# A nanobody against a thiamine-binding protein domain

The surface covered by this nanobody was a largely hydrophobic patch of strands, bordered by a helix and a loop, on a thiamine-binding protein domain-containing protein from Actinomycetota. All structures and binding changes described here were computed, and none was observed experimentally.

Target sequence: MPSYRVRMVIGLVHAGVDPADVLPQAVAAGRARTAVESGQVDLVRGLPCVTVRFEAADDLEAARVGRAVVERVDELAVVETSRITRRTGNRWSPMRA

Starting nanobody: QVQLVESGGGSVQAGGSLRLSCVASGDVLSIKVLGWFRQAPGKEREGVAALLKSWRVTYYADSVKGRFTVSLDNAKNTVYLQMNSLKPEDTALYYCAASTPYIDDPFDPSEYGYWGQGTQVTVSA

Computed backbone of the complex, before any changes:
Amino acid sequence: MPSYRVRMVIGLVHAGVDPADVLPQAVAAGRARTAVESGQVDLVRGLPCVTVRFEAADDLEAARVGRAVVERVDELAVVETSRITRRTGNRWSPMRA
Amino acid sequence: QVQLVESGGGSVQAGGSLRLSCVASGDVLSIKVLGWFRQAPGKEREGVAALLKSWRVTYYADSVKGRFTVSLDNAKNTVYLQMNSLKPEDTALYYCAASTPYIDDPFDPSEYGYWGQGTQVTVSA
Repeated sequence: MPSYRVRMVIGLVHAGVDPADVLPQAVAAGRARTAVESGQVDLVRGLPCVTVRFEAADDLEAARVGRAVVERVDELAVVETSRITRRTGNRWSPMRA
Repeated sequence: QVQLVESGGGSVQAGGSLRLSCVASGDVLSIKVLGWFRQAPGKEREGVAALLKSWRVTYYADSVKGRFTVSLDNAKNTVYLQMNSLKPEDTALYYCAASTPYIDDPFDPSEYGYWGQGTQVTVSA
């Protein structure tokens, strides 16, 4: 099954939300729909960047999973940007490029 | 302003363990990133471990993965470095560092604005 990832650059965490909950909730939102391979937080240009890596049958399913993850995270924090990419060998490529 | 004080250094035989502490004071709520660095004689200061404080996300240098663990006691404003399976190569002066903004590379010492004075760790063969 193809591997995809959704990456979300995070601005402010919403009032009353523990930032430590953001990644687990992002992973849980993905797991409600498909197999999640991993989740991580990186620092990108001085901002936290949440990544969830998951399996989907095709780009349409991946877009649905990614949207659900982004919607869940947006309830917890400001999502400044988001992007879904597909794994091709050792690279991550845009969907429907 | 942020002040950092390390403690817990000492001498230990290879295979042993030590736990370093770094007590933060001052404007501790503004801290976004905490880092552990080390410097051996004649070498450049290198990143060992880091903590994205409120997110509770940790990062480790490859040379220490599986042996070192960072933890935070929020009530005491203290970050710990648990060092297990110590090797002579771990001998260094260990520093705690803090950044109030987020940074790009948690292992780049130039990105951290606040530093402790260091605590010596010596690992004998």

Residues are numbered sequentially along each chain, without an antibody numbering scheme. The nanobody's CDR2 lay over the target's strands and reached the helix at P19, while CDR3 met the target's R45–G46 loop. Each round changed the best nanobody so far, called the parent.

## Round 1: L52Y/Y102V

In the binder, L52 of CDR2 packed against target L43, and Y102 of CDR3 against target G46 and P48. Predicted binding was greatly reduced, and no reliable pose emerged. Tyrosine may have crowded L43, or valine may have fallen short of the loop; the two effects could not be separated.

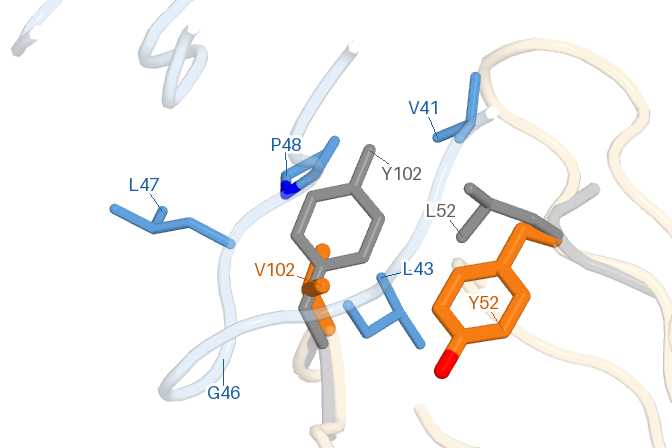
L52Y/Y102V laid onto the parent's pose near target V41, L43, G46 and P48, with old side chains gray, new ones orange and target residues blue. Each close-up shows one of several predicted models, with close polar atoms joined by dashes; some don't hold up in repeat predictions, and the text doesn't count them.

## Round 2: P109A

P109, in CDR3, had no lasting contact with the target. Predicted binding was essentially unchanged, and the parent was kept. Alanine made no steady contact either, which probably explains the tolerance.

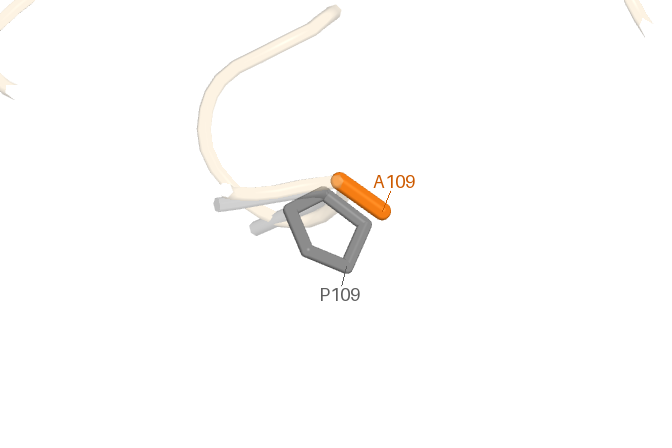
P109A, with no target residue close enough to be drawn.

## Round 3: S54A/W55L/T100L/S110A

In CDR2, S54 touched target P19, and W55 lay among target I10, P19, V22, V41, P48 and V50. T100 and S110 of CDR3 had no steady partners. The variant ranked far worse and could not be placed with confidence. Losing tryptophan's broad ring was a plausible cause, though it was not tested alone.

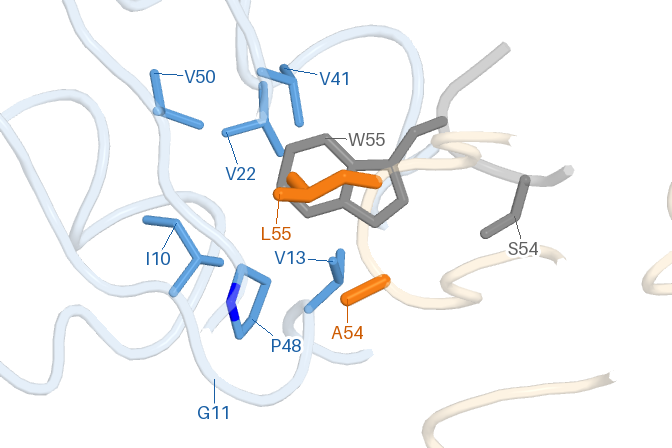
S54A/W55L near target I10, V22, V41, P48 and V50.

## Round 4: L52I

This change moved the branch point of the side chain that packed on target L43. The modelled interaction became much weaker. I52 still met L43, and binder Y102 now did too, so the contacts did not explain the loss.

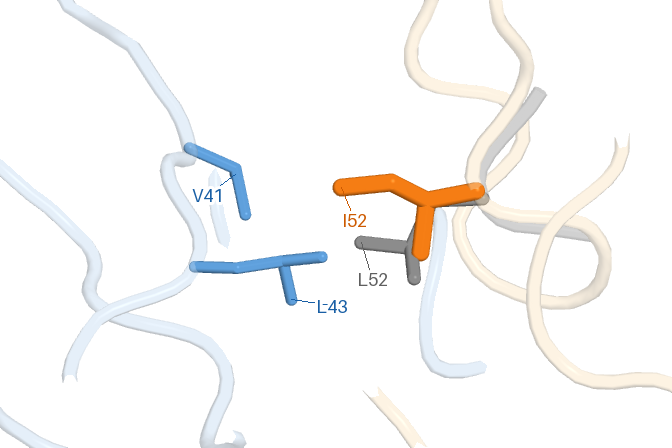
L52I beside target V41 and L43.

## Round 5: V33L

V33, in CDR1, made no consistent contact with the target. Predicted binding improved, and the variant became the parent. L33 packed on target L43, suggesting that one extra carbon let it reach and help bury that hydrophobic side chain.

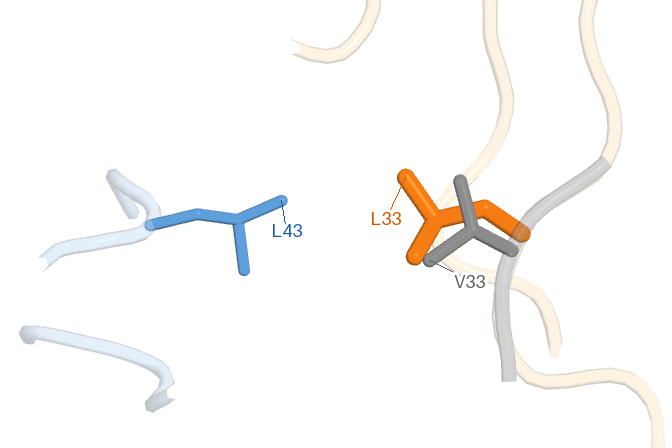
V33L beside target L43.

## Round 6: V57I/D108S

V57 of CDR2 rested on target V41, while D108 of CDR3 had no steady partner. The pair scored above the parent, and both changes were carried forward. I57 kept the V41 contact, and S108 gained none. Isoleucine may have packed more fully, but removal of the aspartate's charge could also have contributed.

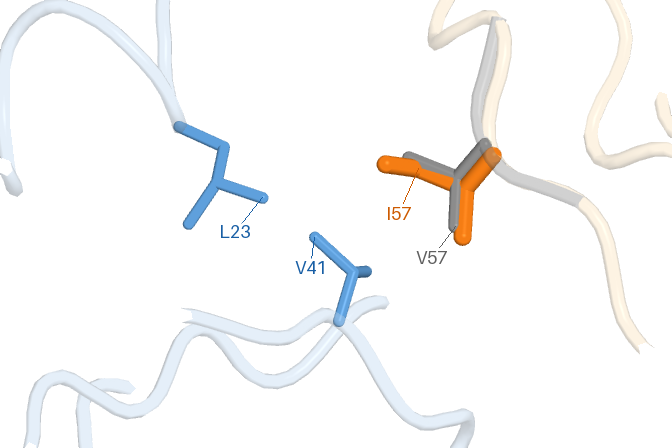
V57I near target L23 and V41.

## Round 7: Y102R

The binder's tyrosine lay against target G46 and P48. With arginine, predicted affinity was far lower. R102 touched G46 but not P48, and a backbone hydrogen bond between binder S54 and target A20 disappeared. A flexible, charged chain was probably a poor substitute for a flat ring against proline.

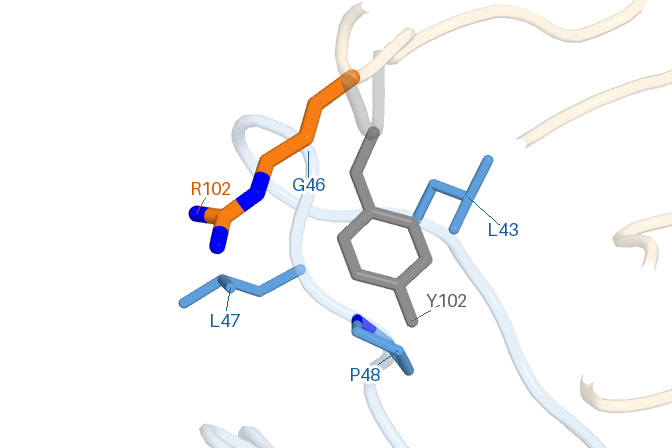
Y102R near target L43, G46 and P48.

## Round 8: L52I

L52, still packed on target L43, was changed again, now with L33 and I57 in the binder. The variant ranked far below the parent. Isoleucine retained the L43 contact, and once more the contacts offered no explanation.

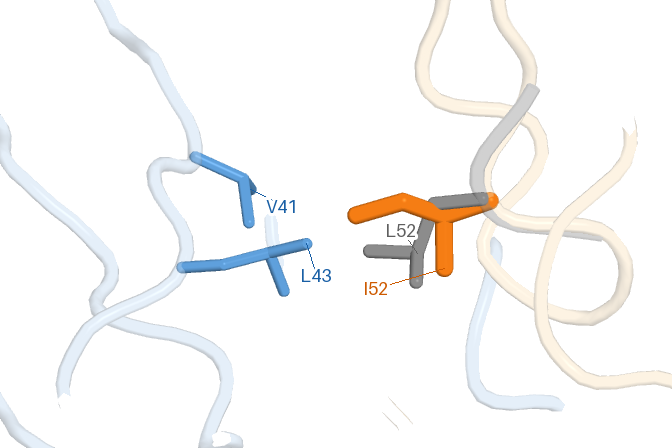
L52I next to target V41 and L43.

## Round 9: L33A/L52F/W55Q/Y102R

Binder L33 and L52 shared target L43, W55 covered the hydrophobic patch, and Y102 met target G46 and P48. Predicted binding fell sharply, leaving no dependable pose. Y102R had already been costly alone, and alanine and glutamine probably removed further nonpolar packing.

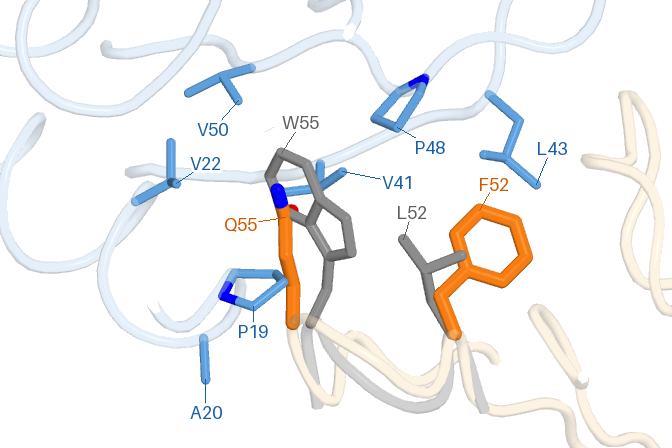
L52F/W55Q laid onto the parent's pose near target P19, V22, V41, L43 and P48.

## Round 10: L52I/Y59K/P106V/P109A

In CDR2, L52 packed on target L43 and Y59 hydrogen-bonded to the backbone of target V41. In CDR3, P106 grazed L43 and P109 had no steady contact. The modelled interaction grew stronger, and all four changes passed into the new parent.

K59 kept the backbone bond and added a salt bridge to target D42. I52, V106 and A109 behaved much like their predecessors, while binder Y102 gained packing on L43, and D104 on target L43 and V44. The charge pair was a plausible source of the gain, but no variant isolated it. L52I, twice costly alone, was tolerated in this company.

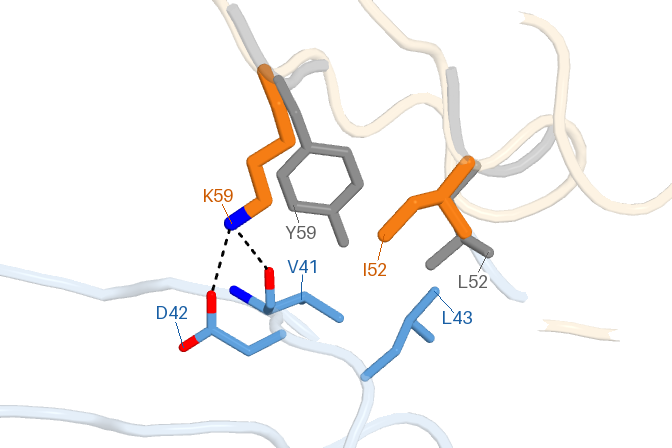
L52I/Y59K beside target V41, D42 and L43.

## Round 11: L33A/I57L/K59R/D104S

Binder L33 touched target L43, I57 touched V41, and K59 bonded to V41 and D42. D104 of CDR3 packed on target L43 and V44 and hydrogen-bonded to the backbone of R45 and G46. The variant scored far below the parent, with no convincing pose. Shortening L33 and D104 may have loosened the hold on the target's strand and loop together.

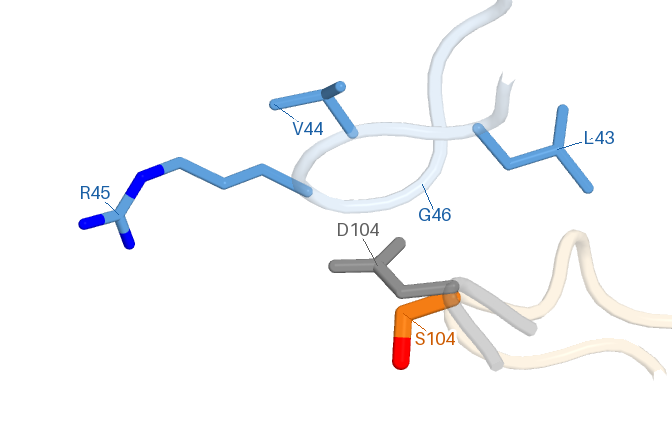
D104S laid onto the parent's pose near target L43, V44, R45 and G46.

## Round 12: L33I/Y102F/I103L/D104N

Binder L33 packed on target L43, which I103 only brushed. Y102 covered target L43, G46 and P48, and D104 held the loop. Although each change was conservative, predicted affinity was much lower.

F102 kept the tyrosine's partners, and L103 brushed L43 and G46. However, I33 hardly reached L43, and N104 retained only the bond to G46. Either of these losses could have been responsible.

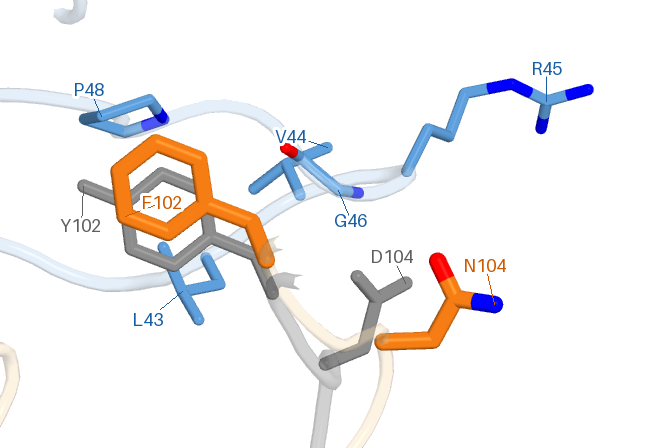
Y102F/D104N near target L43, V44, R45, G46 and P48.

## Round 13: L33D/Y102T

Both binder residues packed on target L43, with Y102 also covering G46 and P48. Predicted binding was greatly reduced, and the pose became uncertain. A charge beside leucine and a small polar residue in place of a ring both seemed ill suited to this nonpolar surface.

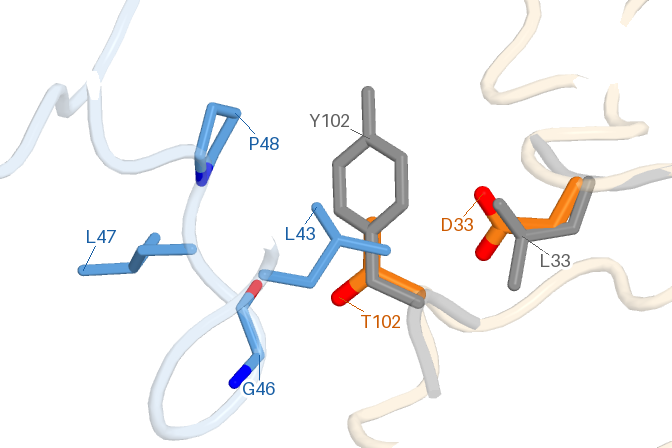
L33D/Y102T laid onto the parent's pose near target L43, G46 and P48.

## Round 14: I52T

I52 packed against target L43. The threonine variant ranked far worse. T52 still touched L43, but the pose shifted: binder L33 lost L43, and S54 lost target P19. Binder W55 left target V41, gaining contacts with V13 and A77 and a hydrogen bond to the G11 backbone. The smaller, more polar side chain apparently no longer held CDR2 in place.

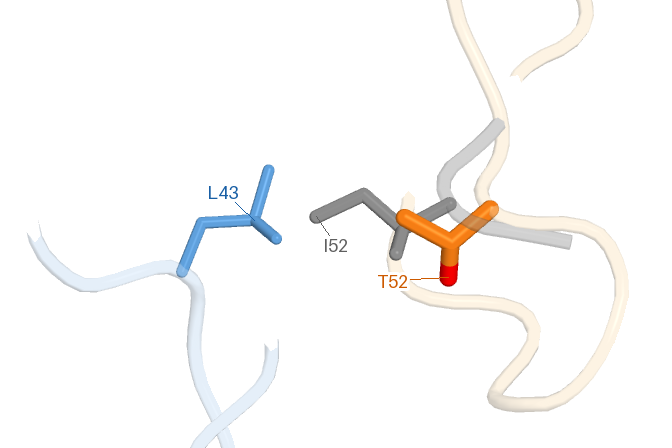
I52T beside target L43, with the parent laid onto the new pose.

## Round 15: D104L

The aspartate packed on target L43 and V44 and bonded to the backbone of R45 and G46. The modelled interaction weakened greatly. L104 merely packed on R45, and new packing of binder K59 on target D42 and V106 on L43 did not compensate. Leucine's side chain cannot accept hydrogen bonds, which probably left the loop's backbone without a partner.

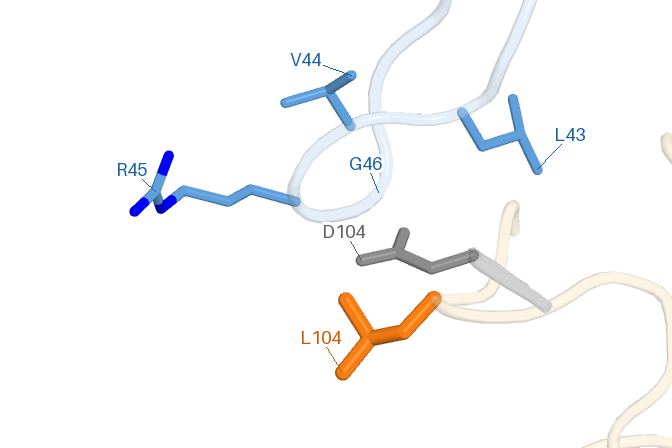
D104L near target L43, V44, R45 and G46.

## Round 16: S54V/K59I/Y102W/D104A

Binder S54 touched target P19, K59 bonded to V41 and D42, and Y102 and D104 flanked the target's loop. This variant scored far below the parent and had no reliable placement. Isoleucine and alanine could form neither the salt bridge nor side-chain hydrogen bonds, a likely cost, and the larger residues may have added crowding.

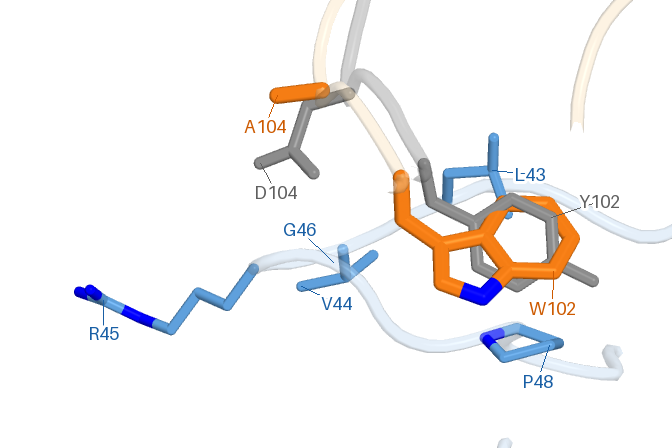
Y102W/D104A laid onto the parent's pose near target L43, R45, G46 and P48.

## Round 17: W55V/R56N/I57W/D104E

Binder W55 covered the hydrophobic patch, and R56 paired with target D18 and packed on A20. I57 met target V41, and D104 held the loop. Predicted affinity was far lower, with no trustworthy pose. Lost packing, a lost charge pair and a longer acid were all possible causes.

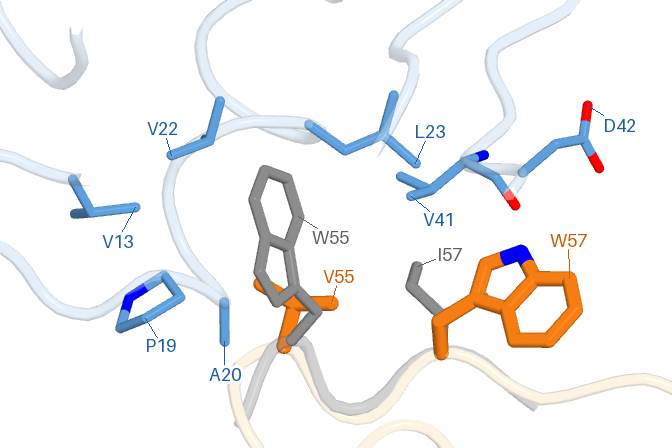
W55V/I57W laid onto the parent's pose near target P19, V22, L23 and V41.

## Round 18: S54Y/W55I/Y102I/D104L

Binder S54 and W55 met target P19 and the surrounding patch, while Y102 and D104 met L43 and the loop. Predicted binding dropped steeply, and no pose could be assigned with confidence. D104L had been damaging alone, and replacing the rings of W55 and Y102 probably compounded the loss.

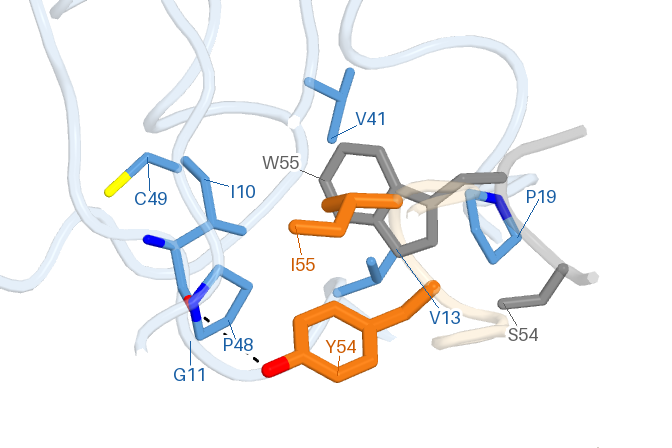
S54Y/W55I near target I10, P19, V41 and P48.

## What the predictions favored

The best design came from round 10 and carried V33L/L52I/V57I/Y59K/P106V/D108S/P109A. It ranked far better than the start, with a confidently predicted interface.

Final nanobody: QVQLVESGGGSVQAGGSLRLSCVASGDVLSIKLLGWFRQAPGKEREGVAALIKSWRITKYADSVKGRFTVSLDNAKNTVYLQMNSLKPEDTALYYCAASTPYIDDVFSASEYGYWGQGTQVTVSA

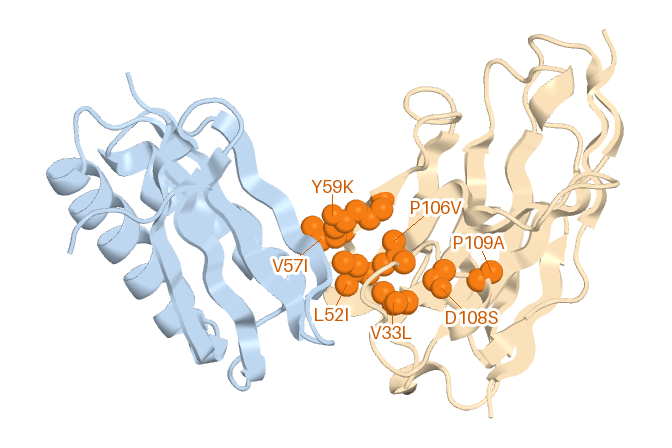
The final complex, with the target pale blue, the binder pale orange and side chains that differ from the start as orange spheres.

The predictions favored a hydrophobic center. Binder W55 covered the target's patch around V22, V41 and P48, although it was only ever replaced alongside other changes. Target L43 suited leucine at binder position 33 and a medium aliphatic residue at 52, where isoleucine's value depended on the other changes present. Isoleucine at 57 met target V41, and an aromatic ring at 102 covered G46 and P48.

At the rim, the favored design matched polar groups: binder R56 with target D18, K59 with D42 and the V41 backbone, and D104 with the R45–G46 backbone. A small serine at 54 sat against target P19.

The clearest changes to avoid, each costly alone in the predictions, were threonine at 52, arginine at 102 and leucine at 104. Combinations that shrank W55 or L33 also ranked far worse.